# Side-chain edits in a minibinder against a Coriobacteriia Nudix hydrolase

The target is a Nudix hydrolase domain-containing protein from Coriobacteriia: MSEGLDMIRGALAPDARLHERVVRADPEWQGKIFSVEHLRVELSDGSLDWREVVRHHGGAGVVAVRDGRVCLVRQYRVALGRMTLEIPAGKVDPGEPRDECAARELTEETGLVAERLELLTESYGAPGFTDEHTSVYFAHGLSQGDAAPDEGEFVDVLWVPVDDAVRAIRLGLIDDAKTVEGILAAKAYGML

The starting design is a helical minibinder of 64 residues: SELAGLYSRFIFSAFRRGRINAETYREARKAWREWAEGDPDDEESRRAFERRLLAIFEKEEAER

In silico complex, binder last:
Amino acid sequence: MSEGLDMIRGALAPDARLHERVVRADPEWQGKIFSVEHLRVELSDGSLDWREVVRHHGGAGVVAVRDGRVCLVRQYRVALGRMTLEIPAGKVDPGEPRDECAARELTEETGLVAERLELLTESYGAPGFTDEHTSVYFAHGLSQGDAAPDEGEFVDVLWVPVDDAVRAIRLGLIDDAKTVEGILAAKAYGML
Amino acid sequence: SELAGLYSRFIFSAFRRGRINAETYREARKAWREWAEGDPDDEESRRAFERRLLAIFEKEEAER
Repeated sequence: MSEGLDMIRGALAPDARLHERVVRADPEWQGKIFSVEHLRVELSDGSLDWREVVRHHGGAGVVAVRDGRVCLVRQYRVALGRMTLEIPAGKVDPGEPRDECAARELTEETGLVAERLELLTESYGAPGFTDEHTSVYFAHGLSQGDAAPDEGEFVDVLWVPVDDAVRAIRLGLIDDAKTVEGILAAKAYGML
Repeated sequence: SELAGLYSRFIFSAFRRGRINAETYREARKAWREWAEGDPDDEESRRAFERRLLAIFEKEEAER
């Protein structure tokens, strides 16, 4: 492994000049999906400041490919006020390993069953204000069973040629973060 | 809780293996989520969930 990887590891080492010590966390909101805190932090010069943080347990998603096509679900996202195309994914349940979450969400939303899941990426979507992160897996050994979407969840499965999905990312038509990163990571790793 | 995770996996396995249908799975998942997001460490809450889960599975069997 290269000089570049050593540089990256060095850059990630703790640095007291940049550290922020949490001295108090004030709960501001407790929702069904996330909570909001104000953190009182002590900076390296001893001064105090505030940080707004959203706490979220995160999720897992799956890149599933069959016959040169990637499995996407059509979903309305009220936060965006529009439709999206996304890989199957969902929130981690209490005590649930992320790969089991990914397998469960794949089956619930699409009926697909994977014999094995391989980790592609883990990413924090917006670390400037949230600890939410998503683990994205690649599915191996797909077979078809019955779907069971959650109550109130309306999901529509679409199989898109892989090359068109990649082009759609470049064109800005596919813009969900976990979907962009999952498809592009799988391509970069030679798995598509 | 560890026990909540075990039940989640049990319910999903039953669905994946075809032992319960999609509607029964959805009902079981809803019951599980309500318990897991409430007070899963309370023994009475757990027993109530377990009775509800059994009733859900038995309902499908009776509808054959």

The site comprises an acidic loop around D93 and P94, a helical face bearing E100, R104, T107 and E108, and a second acidic loop beginning at D146. Residues numbered above 64 are the target's, and all others are the binder's. All structures and binding effects are computational predictions, not measurements. Each mutant is made from, and compared with, the best design so far, called the working design.

## The binder's first two helices

The first mutant combines W32N and R33H. W32 rests against D93 and P94, while R33 has no steady partner. For binding, the pair is predicted to be detrimental. The mutant cannot be placed reliably, perhaps because asparagine covers less of the loop than tryptophan.

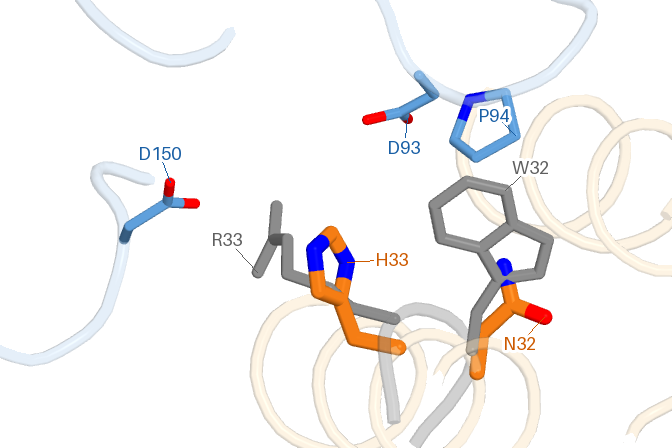
W32N and R33H near D93, P94 and D150, with old side chains gray, new ones orange and target residues blue. Dashes in these pictures mark polar contacts in a single prediction; the discussion ignores those that don't recur across predictions.

E27A removes a carboxylate with no stable contact across the interface. Once it is made, the binder is expected to grip more loosely. Its placement becomes uncertain, which the contacts do not explain.

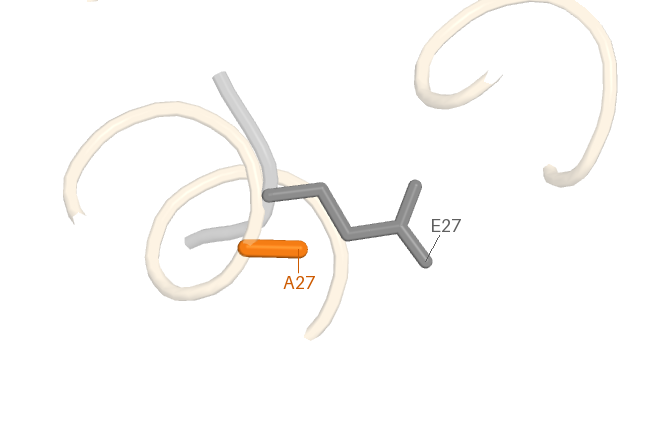
E27A, with no target residue close enough to draw.

R9K and Y25R alter two polar contacts: R9 forms a salt bridge with E100, and Y25 hydrogen-bonds to E108 while lying against A148. The pair seems to hurt predicted binding, and no dependable complex emerges. Positive charge alone may not replace the geometry of these side chains.

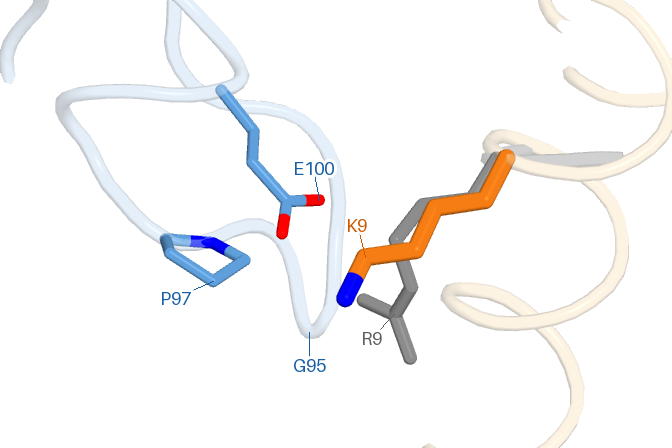
R9K, laid onto the earlier design's pose, near G95, P97 and E100.

A4I enlarges a residue that only grazes P94. The modelled effect is detrimental. The binding mode is unresolved, and isoleucine may be too bulky here.

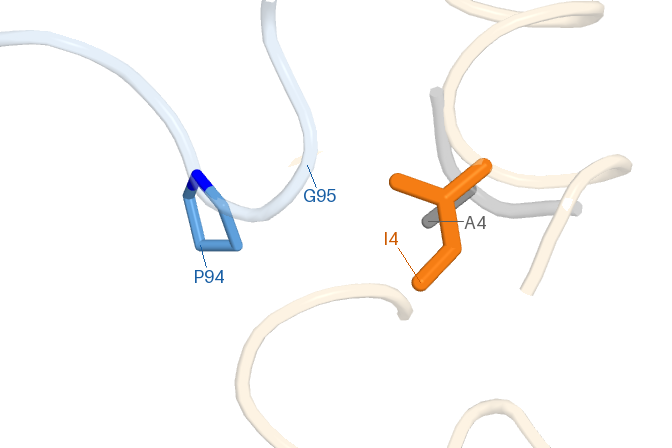
A4I beside P94 and G95.

F15V, R26E and R33K come together. F15 lies against D146 and A148, R26 hydrogen-bonds to the P149 backbone, and R33 is unpaired. The computed grip is looser, with no reliable placement. A lost ring or a new carboxylate near an acidic loop could be responsible.

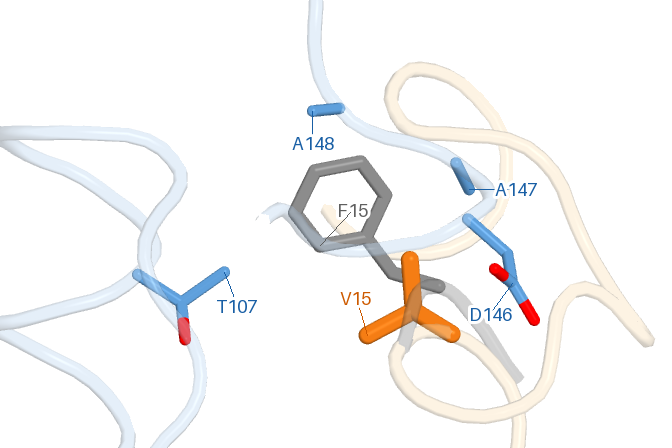
F15V near T107, D146, A147 and A148.

## The loops at P94 and A148

S8N and E37Y change a serine that brushes D93 and E96 and a glutamate without a steady partner. They seem to help predicted binding, and both enter the working design. N8 hydrogen-bonds to E96, and Y37 hydrogen-bonds to D93 while covering P94, although R26 loses its bond to P149. Neutral hydrogen-bond donors plausibly suit this acidic loop, and proline offers a good surface for an aromatic ring.

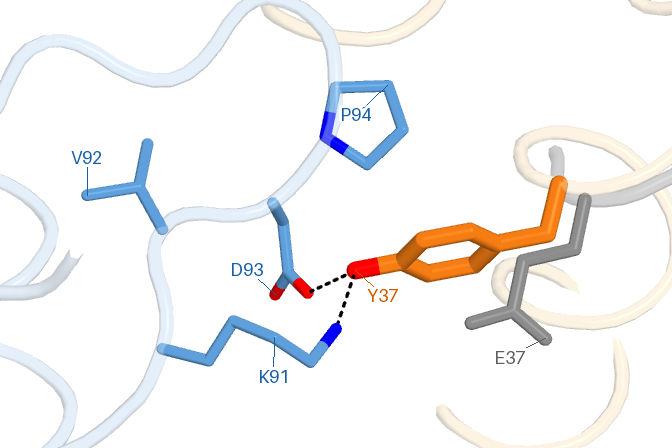
E37Y beside K91, V92, D93 and P94.

F15L and A36R replace the ring on D146 and A148 and an alanine at the edge of P94. The prediction is strongly detrimental, and the complex is poorly defined. Leucine may cover too little surface, or arginine may crowd the proline.

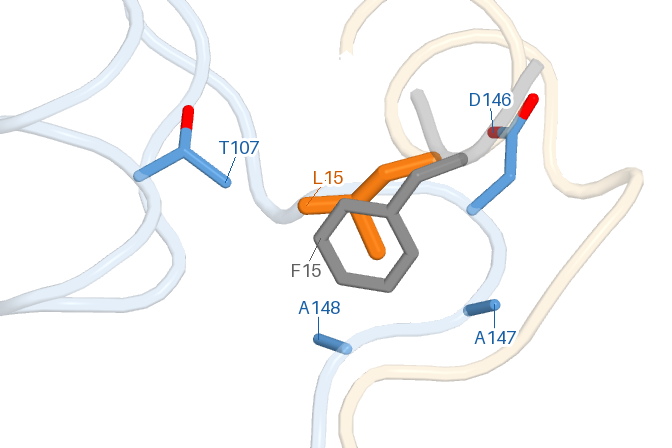
F15L near T107, D146, A147 and A148.

A4V and R17D alter the alanine skimming P94 and an arginine with no lasting target contact. The binder is now expected to grip more tightly, and both edits are kept. V4 sits against P94, D17 remains unpaired, and F15 gains contact with A147. Valine may fill a space too small for isoleucine, but the background has changed since A4I, and R17D could also contribute.

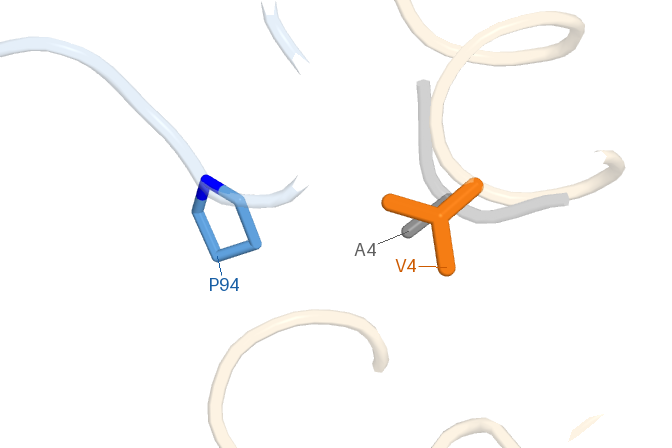
A4V beside P94.

R33K, now alone, replaces an arginine that has come to form a salt bridge with D93. It seems to help modelled binding and is carried forward. K33 pairs with D150 instead, while F15 loses A147. Since R29 already serves D93, the charge may be better spent on the second loop.

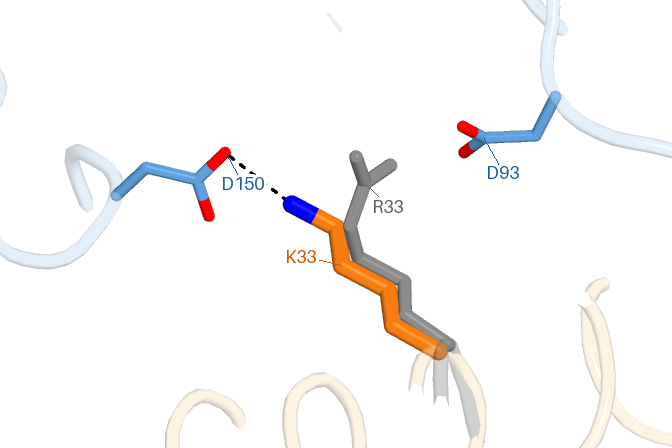
R33K with D93 and D150.

## The target's helical face and its borders

N8A, F12Y and F15E change the hydrogen-bond donor to E96, the ring on A103, R104 and T107, and the ring on T107, D146 and A148. Together they are computed to be highly detrimental, leaving no credible pose. Glutamate beside D146 is a likely liability, though the other edits may share the blame.

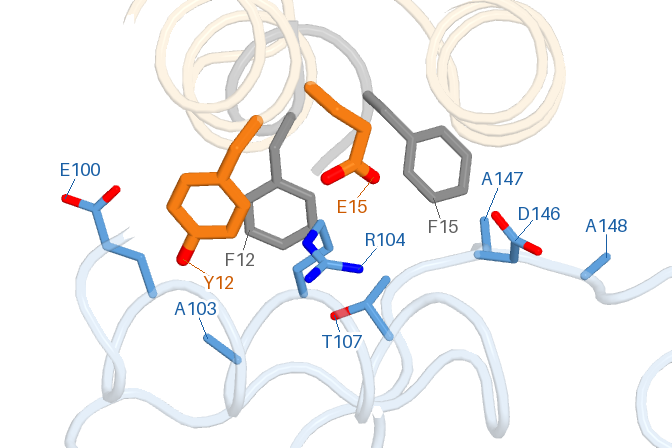
F12Y and F15E near E100, A103, R104, T107 and D146 to A148.

F15T and R26F replace that same F15 ring and an arginine now only lightly touching A148 and P149. The predicted grip is much looser, and the binder finds no settled position. Threonine probably cannot span the surface that phenylalanine covers, although R26F is not tested separately.

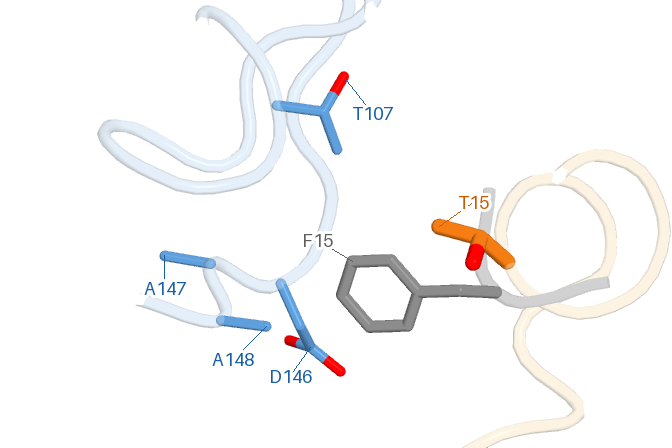
F15T, laid onto the earlier design's pose, near T107, D146, A147 and A148.

F12L and R29L act on the helical face, where F12 covers A103, R104 and T107. R29 bridges D93 and E108 and lies against R104 despite their like charges. The edits seem to hurt predicted binding badly, and no trustworthy complex forms. Leucine can supply neither the flat ring nor the salt bridges.

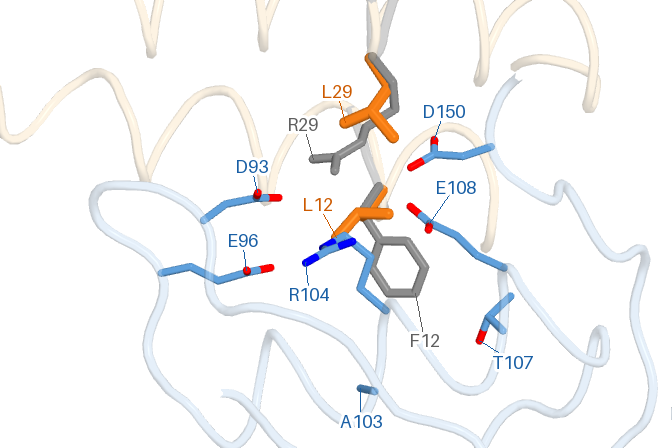
F12L and R29L, laid onto the earlier design's pose, near D93, A103, R104, T107 and E108.

## The D93 contacts and the binder's third helix

E27A returns with W32F and I56A. Of the old residues, only W32 has a steady contact, with D93. The combination is predicted to be beneficial and joins the working design. F32 stays against D93, N8 switches from E96 to D93, A36 meets P94, and F15 regains A147. Neither A27 nor A56 engages the target. The smaller ring may let the helix settle closer, but no edit is isolated. Given its earlier result, E27A may depend on context or simply be outweighed.

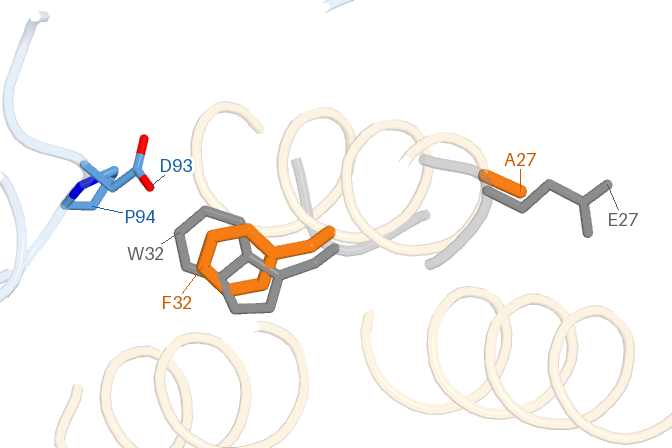
W32F and E27A, with D93 and P94.

E44A and R46Q remove two charges from the third helix, neither with a steady partner. The binder is expected to grip about as tightly as before, and the edits are not retained. The new residues also stay clear of the target, which probably explains the indifference.

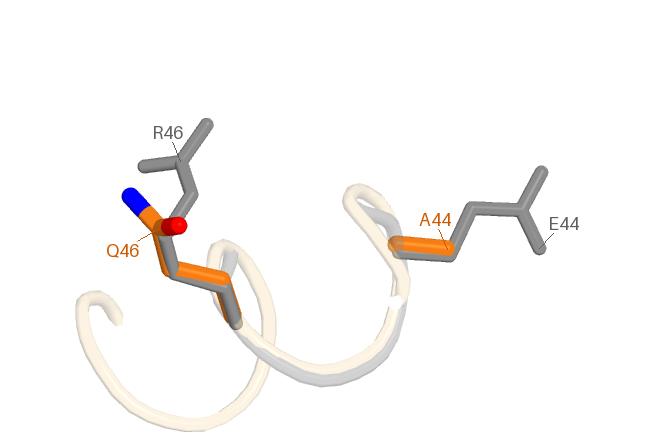
E44A and R46Q, with no target residue close enough to draw.

## Around E108 and the flanking loops

R9Q and R29M neutralize the arginines paired with E100 and with D93 and E108. They seem to hurt computed binding severely, and the placement becomes unreliable. Both side chains remain fairly long, so the lost charges are the likelier cause.

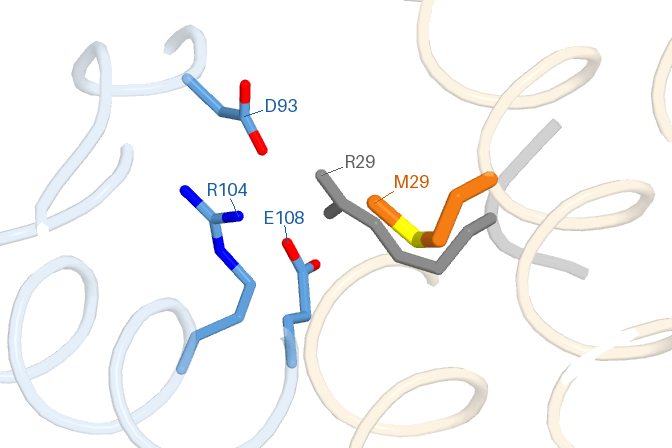
R29M near D93, R104 and E108.

Y25F and R29W remove the hydroxyl bonded to E108 and the arginine bridging E108 and D93. The modelled effect is strongly detrimental, with no convincing arrangement of the two chains. E108 would lose both polar partners, and tryptophan may also be too large.

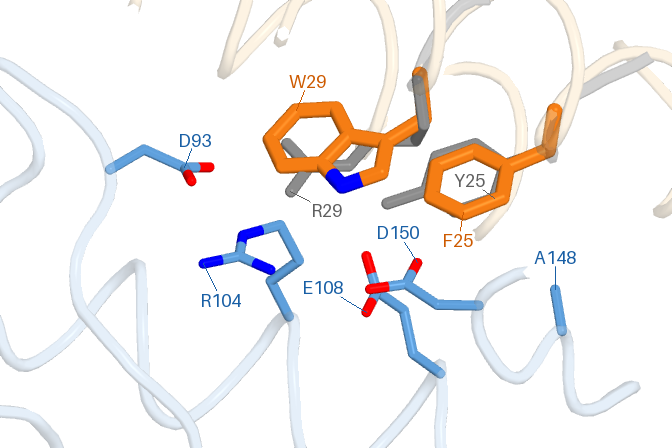
Y25F and R29W, laid onto the earlier design's pose, near D93, R104, E108, A148 and D150.

F15L is paired with Y37R. F15 spans T107 and D146 to A148, while Y37 lies against K91 and P94 and hydrogen-bonds to K91, D93 and the V92 backbone. The binder is predicted to grip far more loosely. It shifts, leaving L15 only grazing T107 and R37 only grazing D93. The contacts of F12 with A103, R16 with V113 and A22 with A148 disappear. The two rings likely steady opposite ends of the interface.

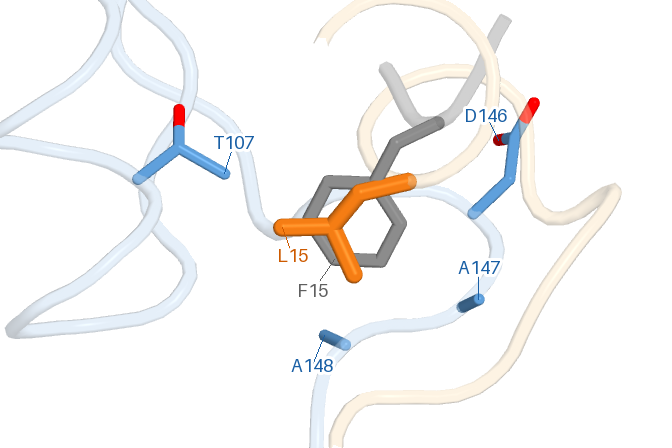
F15L near T107, D146, A147 and A148.

## The interface as a whole

The best design carries A4V, S8N, R17D, E27A, W32F, R33K, E37Y and I56A: SELVGLYNRFIFSAFRDGRINAETYRAARKAFKEWAYGDPDDEESRRAFERRLLAAFEKEEAER

Its modelled interface is confident, and its predicted binding is far better than that of the starting design.

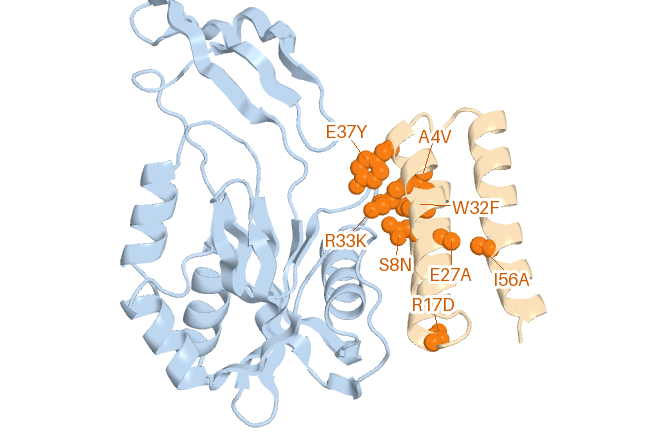
The final complex, with the target pale blue, the binder pale orange and side chains that differ from the start as orange spheres.

The predictions favor phenylalanine at binder positions 12 and 15, covering the target's helical face and the D146 loop. They favor arginine at 9 for E100, arginine at 29 for D93 and E108, and tyrosine at 25 to hydrogen-bond to E108. Lysine at 33 suits D150, beside an untested salt bridge between K30 and E151. Around D93 and P94, the preferred set is a compact valine at 4, asparagine at 8, phenylalanine at 32, alanine at 36 and tyrosine at 37.

The predictions disfavor replacing F15 with smaller or acidic residues, making position 29 hydrophobic, and placing isoleucine at 4 or arginine at 36 or 37. Most of these preferences rest on combined edits, so the overall pattern of rings on the exposed nonpolar patches and donors facing the carboxylates is better supported than any single assignment.